The target was a DUF222 domain-containing protein from Mycobacterium sp. URHB0044.

Target sequence: MFDGSECELIEVMGEATRDESTATAQRLLAVGRLYARRAVELAQWNTWRTDVTAEVAAEVSAAQNVSHARAVGQINYGRTLCERLPMVATVFLRGTIDFRMVSTIIA

Starting nanobody, numbered sequentially along the chain: QVQLQESGGGLVQAGGSLRLSCAASGQTRGISIMGWFRQAPGKEREFVALIYVVSGLTYYADSVQGRFTISRDNAETTVYLQMNSLKPEDTAVYYCAAFLLSPDDWGRINFYWGQGTQVTVSS

The predicted pose of the binder on its target:
């Protein structure tokens, strides 16, 4: 027989799961936006050989305390969501799909 | 080969409005982002606004947030910059830019510039 505290725990788990997905979406979209901002800022120098990925990966690595490889992975997801998958990004921001689903869609 | 042609610049009183247009022609498939930059006399070229061609997401420089709106024509690769509440500090040559960002080529950026259109805001 469940009591009211068990129902509260189930509700907390559901809400926390959605909040985690929303926060992940916000983080990855921010990385994608940073990439675009750095790309357009570097274009003011009219250069053809700009390594924007390396620059943004260093910034992401420093801000999040993650490896370079993980930072590059986030850039890939963030760019894909911002540039090509606006409906997936919207659903992800609502927290109704998790990162595992998003990674499968992008793969 | 992408060609960009700006139009809509001119002289306007402070507080007024202008709408800039940028038409892209040539091999426009693959353009990921279009945007606007400006360069005032004696200053470096600065970012103004961008729009993602597919998603429609937009971003603005802090100095123009709330006053300028970037948009695109659904039919073609034409972007607009609606400039409201203009200030003398907005006086510059405005350049359109188009960015081709490859999904598989994270380090390379191909971009093209327009010739620029003069915007002068008098007090």
């Amino acid at each position: 027989m469940f009591d009211g505290s068990e129902c509260e725990l189930i509700e907390v788990m559901g809400e926390a799961t959605r909040d985690e997905s929303t926060a992940t979406a916000q983080r990855l979209l921010a990385v994608g936006r940073l990439y675009a901002r750095r790309a357009v800022e570097l274009a003011q120098w009219n250069t053809w050989r700009t390594d924007v990925t390396a620059e943004v990966a260093a910034e992401v690595s420093a801000a999040q305390n993650v490896s370079h490889a993980r930072a590059v992975g986030q850039i890939n997801y963030g760019r894909t969501l911002c540039e090509r998958l606006p409906m997936v990004a919207t659903v992800f921001l609502r927290g109704t799909i998790d990162f595992r689903m998003v990674s499968t869609i992008i793969a | 080969q992408v060609q960009l042609q700006e139009s809509g610049g001119g002289l306007v009183q402070a507080g007024g409005s202008l709408r800039l247009s940028c038409a892209a022609s040539g091999q426009t498939r693959g353009i990921s982002i279009m945007g606007w930059f400006r360069q005032a006399p004696g200053k470096e070229r600065e970012f103004v606004a961008l729009i993602y061609v597919v998603s429609g997401l937009t971003y603005y420089a802090d100095s123009v947030q709330g006053r300028f709106t970037i948009s695109r024509d659904n039919a073609e690769t034409t972007v607009y910059l609606q400039m409201n509440s203009l200030k003398p500090e907005d006086t510059a040559v405005y350049y359109c830019a188009a960015f081709l960002l490859s999904p598989d080529d994270w380090g390379r950026i191909n971009f093209y510039w327009g010739q620029g259109t003069q915007v002068t805001v008098s007090s």

All structures and changes in binding were predicted by computer, not measured in the laboratory.

## Candidate 1: Ile33

Phenylalanine in place of Ile33, in the binder's CDR1 loop, was predicted to help binding. Isoleucine had only grazed the target's Ala36, whereas phenylalanine rested against both Ala36 and Ala39, and the binder's Phe99 also gained contact with Ala39. These alanines lay about a helical turn apart, and their small side chains probably left room that a broad ring filled well. This candidate became the working design.

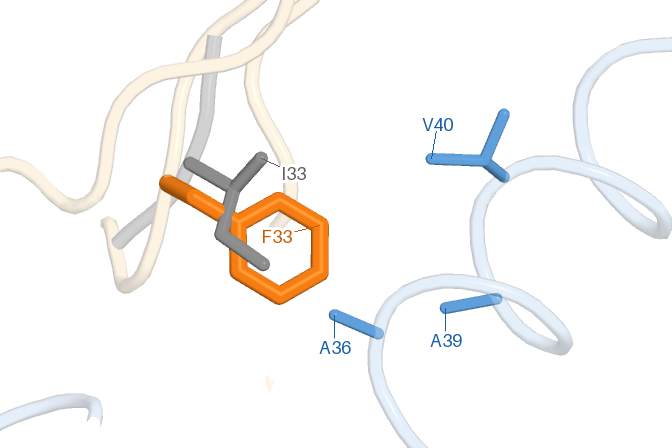
Phenylalanine (new side chain, orange) in place of Ile33 (old side chain, gray), with target residues Ala36, Ala39 and Val40 in blue. The close-ups each come from a single predicted structure, whose polar contacts are dashed; a bond that most other predictions lack is treated as absent in the text.

## Candidate 2: Leu57, Leu101 and Ile109

This candidate combined aspartate in place of Leu57 in CDR2 with phenylalanine in place of Leu101 and proline in place of Ile109 in CDR3. Its predicted binding far surpassed that of the working design.

Leu57 had lain against the target's Cys82, while the negatively charged Asp57 formed a salt bridge with the target's Arg33. Phe101 kept leucine's contact with target Arg79 and exchanged Tyr35 for Glu83 and Arg84, whose long side chains offered carbon surface to a ring. Pro109 held on to target Val52 but gave up Tyr35 and Ala39.

Elsewhere, binder Arg29 gained a backbone hydrogen bond to target Arg84, and binder Ser32 and Glu44 met target Glu83 and Trp45, respectively. Binder Ser55 lost its hydrogen bonds to the target backbone at Cys82 and Glu83. No single edit could be credited with the gain, and all three were carried forward.

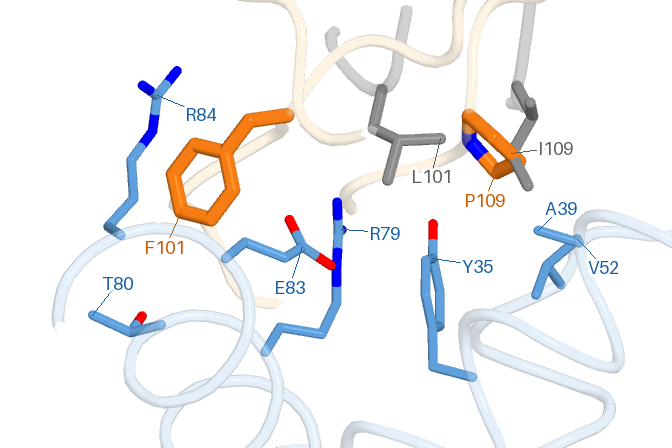
Phenylalanine in place of Leu101 and proline in place of Ile109, with target residues including Tyr35, Val52, Arg79, Glu83 and Arg84.

## Candidate 3: Arg29

With serine in place of Arg29 in CDR1, predicted affinity increased relative to the working design. Both residues made a backbone hydrogen bond to target Arg84. Binder Arg45 lost a hydrogen bond to the backbone of target Ala43, and binder Phe111 lost contact with target Leu42. The contacts did not explain the gain, although removing a positive charge near Arg84 may have helped. Ser29 joined the working design.

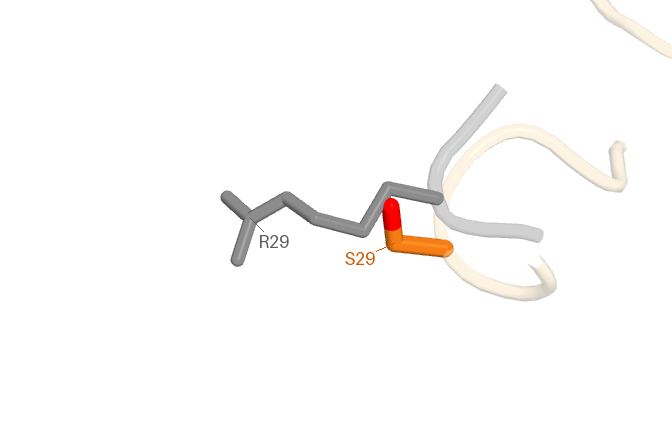
Serine in place of Arg29, with no target residue near enough to be drawn.

## Candidate 4: Phe33

Given alanine in place of Phe33, the candidate was expected to fall far short of the working design in binding. The ring had leaned on target Ala36 and Glu83, but alanine's methyl group made no lasting contact. Among other shifts, binder Ser29 lost its hydrogen bond to target Arg84. Together with the isoleucine comparison, this suggested that position 33 needed enough bulk to reach the target. Phe33 was kept.

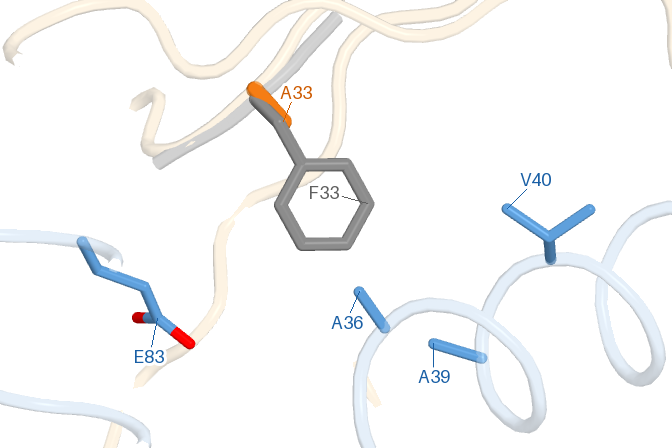
Alanine in place of Phe33, with target Ala36, Ala39, Val40 and Glu83.

## Candidate 5: Leu100

Proline in place of Leu100, in CDR3, yielded a much looser predicted binder. Leucine had scarcely reached target Arg79, yet the variant could not be placed reliably on the target. Lost contact alone was therefore an unlikely cause. Leucine may have supported the loop's shape, which proline, with its restricted backbone and missing amide hydrogen, could have disturbed. The edit was dropped.

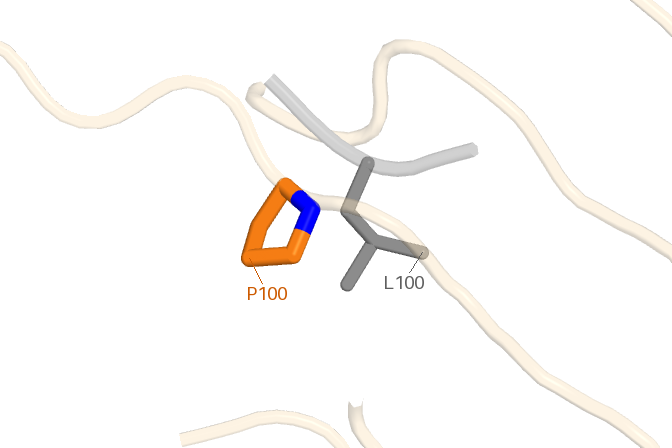
Proline in place of Leu100, with no target residue within drawing distance.

## Candidate 6: Leu100

Threonine in place of Leu100 was predicted to hurt binding severely. Like leucine, it only brushed target Arg79. However, the binder's neighboring Phe101 lost its backbone hydrogen bond to Arg79 and its contacts with target Thr80 and Glu83. New contacts from binder Trp106 to target Thr53 and Asn76 apparently did not compensate. Both replacements thus suggested that leucine helped position CDR3, and it was retained.

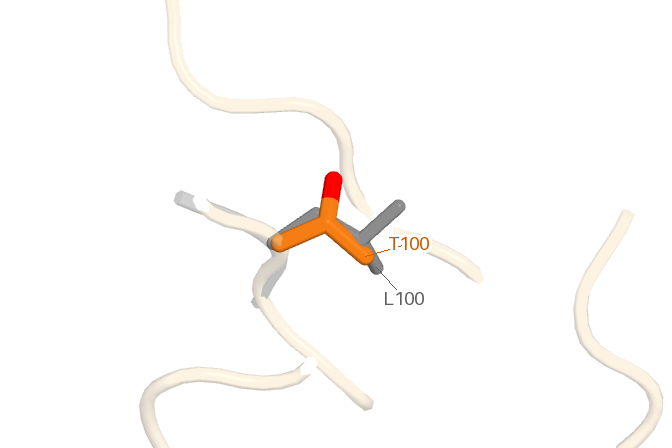
Threonine in place of Leu100, with no target residue close enough to appear.

## Candidate 7: Phe99

With valine in place of Phe99 in CDR3, computed binding trailed far behind that of the working design. Phenylalanine had covered Ala39, Val40 and Ala43, a nonpolar patch on a target helix. The variant had no dependable modelled position from which to read new contacts. Valine, though hydrophobic, was probably too short to span the patch, and it was not adopted.

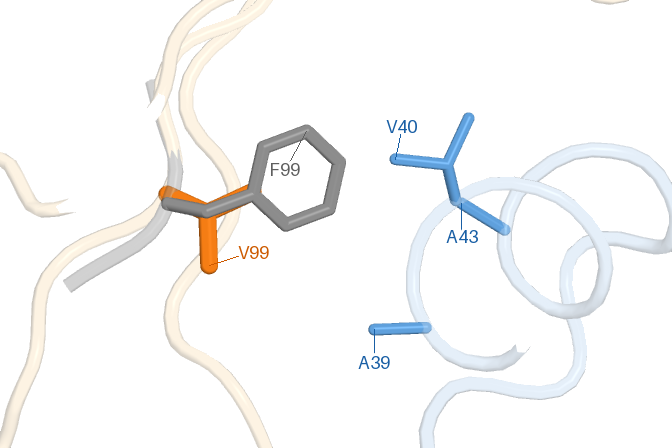
Valine in place of Phe99, with target Ala39, Val40 and Ala43.

## Candidate 8: Phe99

With isoleucine in place of Phe99, predicted affinity decreased sharply from that of the working design. Isoleucine offered one more carbon than valine, but the arrangement of the complex was again uncertain. The two results suggested that the patch around target Val40 favored a broad, flat ring over a smaller branched side chain. Phe99 stayed.

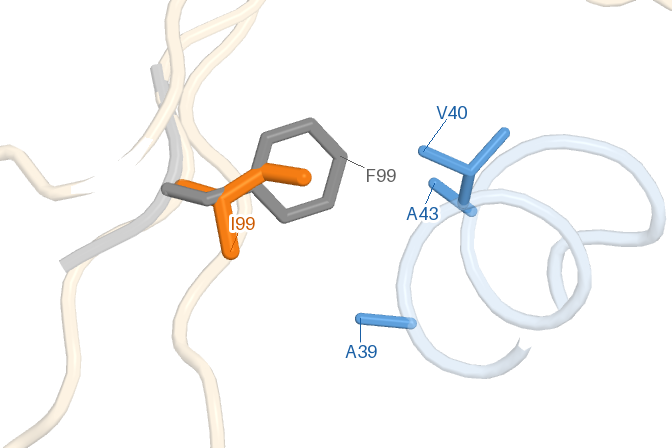
Isoleucine in place of Phe99, overlaid on the working design's pose, with target Ala39, Val40 and Ala43.

## Candidate 9: Phe101

Given tyrosine in place of Phe101, the candidate was expected to roughly equal the working design in binding. Tyrosine preserved the backbone hydrogen bond to target Arg79 and the packing against Arg79, Glu83 and Arg84. At target Thr80, a hydrogen bond replaced a packing contact. This polar surface seemed to accommodate the added hydroxyl without net benefit, and the working design kept phenylalanine.

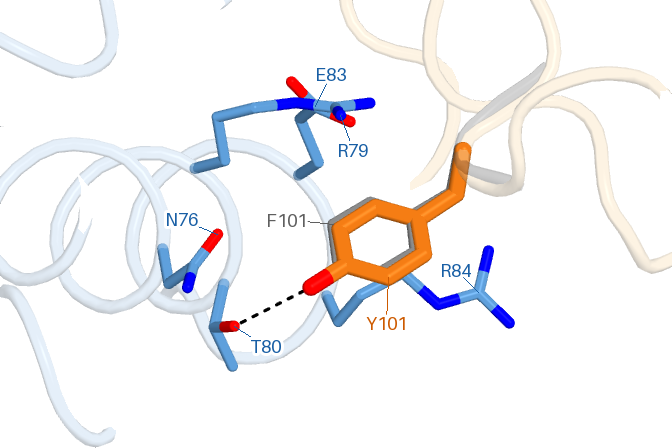
Tyrosine in place of Phe101, with target Asn76, Arg79, Thr80, Glu83 and Arg84.

## Candidate 10: Tyr52, Phe101 and Gly107

Phenylalanine in place of Tyr52, tyrosine in place of Phe101 and proline in place of Gly107, applied together, yielded a far looser predicted binder.

In CDR2, Phe52 kept tyrosine's contacts with target Cys82 and Glu83 and added Ala36. In CDR3, Tyr101 still lay against target Arg79 and Arg84 but lacked the backbone hydrogen bond and the contacts with Thr80 and Glu83. Gly107 had skimmed target Asp51, while Pro107 skimmed Trp48. Binder Phe99 also shifted from target Val40 and Ala43 toward Tyr35.

Because Tyr101 alone had been neutral, the loss probably arose from the other edits or from the combination. Proline might have bent CDR3, but its effect was not isolated. None of the edits was kept.

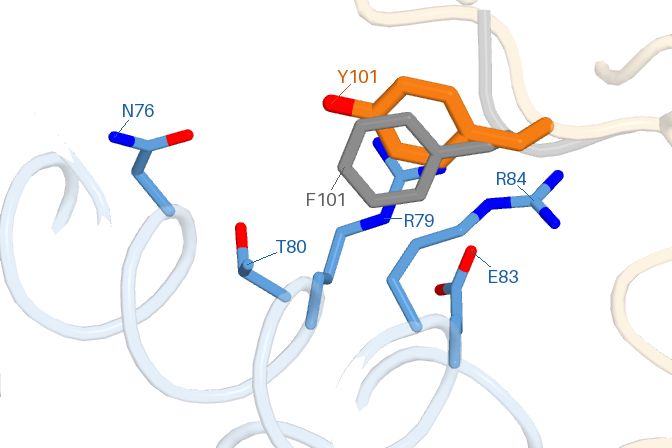
Tyrosine in place of Phe101 within the combined candidate, with target Asn76, Arg79, Thr80, Glu83 and Arg84.

## Candidate 11: Tyr52

Leucine in place of Tyr52 was predicted to hurt binding greatly. Tyrosine had rested on target Cys82 and Glu83 near the end of a helix, and the leucine variant gave no trustworthy model of the complex. A flat ring may have fitted that surface better than a branched chain. Tyr52 remained.

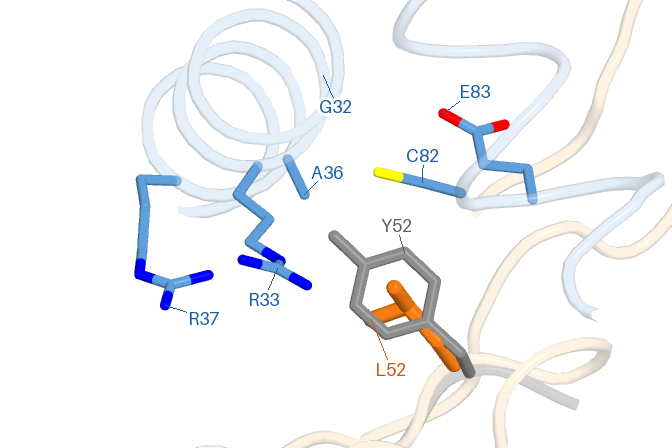
Leucine in place of Tyr52, overlaid on the working design's pose, with target residues including Ala36, Cys82 and Glu83.

## Candidate 12: Tyr59

With tryptophan in place of Tyr59 in CDR2, modelled binding trailed that of the working design by a wide margin. Tyrosine had lain against target Arg37, a common pairing of ring and positive charge. Tryptophan could in principle have done likewise, so its larger size or missing hydroxyl may have mattered, but the variant's placement was too uncertain to tell. The edit was set aside.

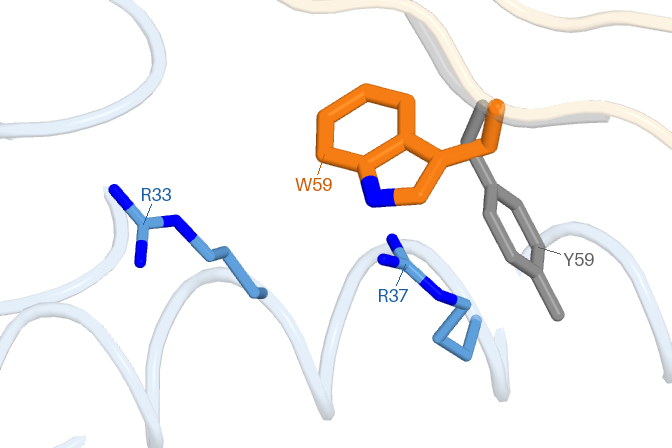
Tryptophan in place of Tyr59, overlaid on the working design's pose, with target Arg33 and Arg37.

## Candidate 13: Ile31, Leu50 and Phe111

With tyrosine in place of Ile31, serine in place of Leu50 and aspartate in place of Phe111, one edit in each CDR, predicted affinity decreased steeply from that of the working design. Ile31 and Leu50 had made only marginal contact with target Arg84 and Val40, respectively, while Phe111 had covered target Ala43. No reliable complex emerged for the variant. A charge beside nonpolar Ala43 was one plausible cause, but the edits could not be separated, and all were discarded.

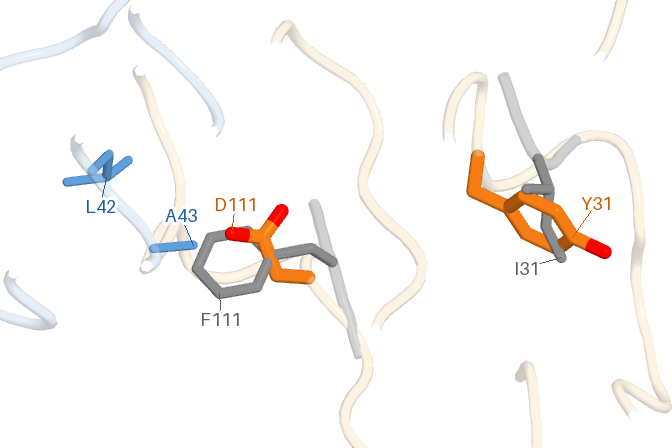
Aspartate in place of Phe111 and tyrosine in place of Ile31, overlaid on the working design's pose, with target Leu42 and Ala43.

## Candidate 14: Pro109

Given methionine in place of Pro109, the candidate was expected to fall far short of the working design in binding. Proline had contacted target Leu42 and Val52. Methionine kept Val52, exchanged Leu42 for Ala39 and formed a hydrogen bond between its backbone and that of target Thr50. Meanwhile, binder Phe101 lost its backbone hydrogen bond to target Arg79. Proline's restraint on the loop may have been worth more than the new contacts, and Pro109 was retained.

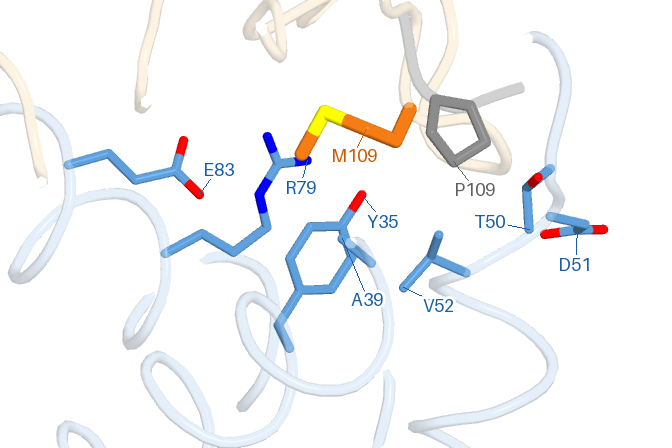
Methionine in place of Pro109, with target residues including Ala39, Thr50, Val52 and Arg79.

## Candidate 15: Ser32

Tyrosine in place of Ser32, in CDR1, yielded a much looser predicted binder. Serine had sat against target Glu83 and formed a hydrogen bond with it. Tyrosine also carried a hydroxyl, but at the far end of a bulky ring that may not have fitted. Its contacts were unknown because the variant could not be positioned with confidence. Serine was kept.

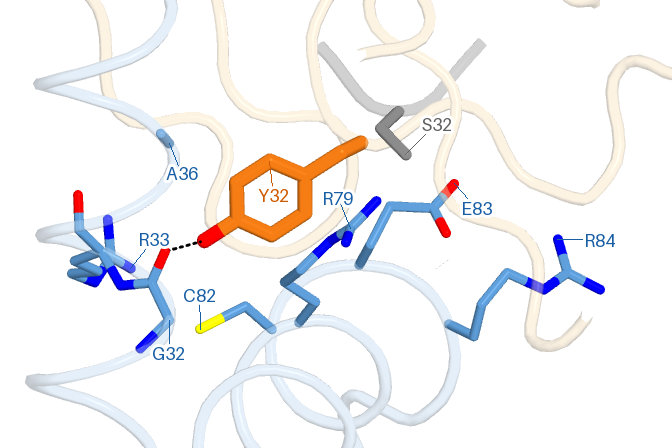
Tyrosine in place of Ser32, with target residues including Ala36, Cys82, Glu83 and Arg84.

## Candidate 16: Ser32

Phenylalanine in place of Ser32 was predicted to hurt binding severely. Its side chain could not reproduce serine's hydrogen bond to target Glu83, and the binder's placement was again doubtful. Since rings with and without a hydroxyl both fared poorly, the site probably favored a small polar residue. The working design was unchanged.

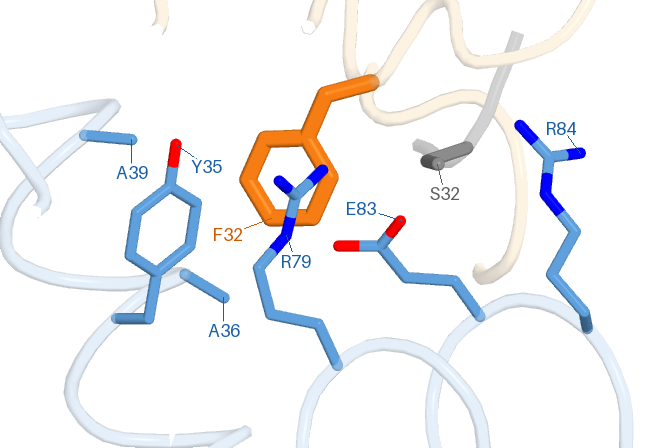
Phenylalanine in place of Ser32, with target residues including Tyr35, Ala36, Glu83 and Arg84.

## The resulting design

Candidate 3 was the best design overall, with predicted binding far better than that of the starting nanobody and a confidently modelled interface. It carried the new residues Ser29, Phe33, Asp57, Phe101 and Pro109.

Final sequence: QVQLQESGGGLVQAGGSLRLSCAASGQTSGISFMGWFRQAPGKEREFVALIYVVSGDTYYADSVQGRFTISRDNAETTVYLQMNSLKPEDTAVYYCAAFLFSPDDWGRPNFYWGQGTQVTVSS

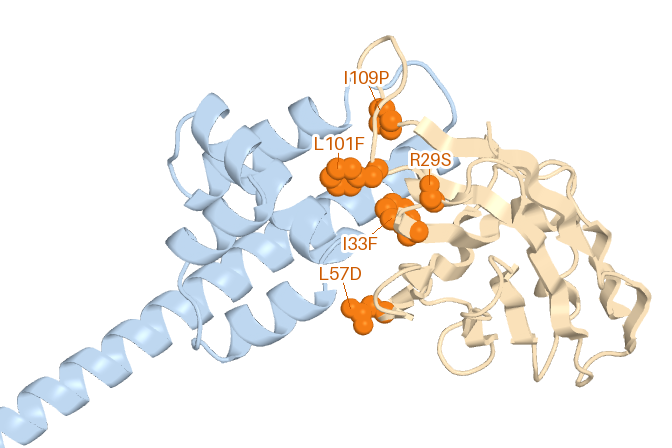
The whole final complex, with the target in pale blue, the binder in pale orange and the side chains that differed from the start as orange spheres.

The predictions favored a binder that laid aromatic rings across two helical stretches of the target. Binder Phe33 and Phe99 covered the small nonpolar residues Ala36, Ala39, Val40 and Ala43, with Phe111 and the framework's Phe37, Phe47 and Trp113 alongside. Binder Tyr52 and either phenylalanine or tyrosine at 101 covered the target stretch from Arg79 to Arg84.

Around these rings, the predictions favored a small hydrogen-bonding serine at 32 facing target Glu83, tyrosine at 59 against target Arg37, and serine over arginine at 29. Leu100 and Pro109 appeared to hold CDR3 in shape. An acidic residue at 57 complemented target Arg33, although it was never tested alone.

The edits to avoid, by these predictions, were smaller aliphatic residues at binder positions 33, 52 and 99, rings at 32, tryptophan at 59, and replacements at 100 or 109 that risked reshaping CDR3 and breaking its backbone hydrogen bond to target Arg79.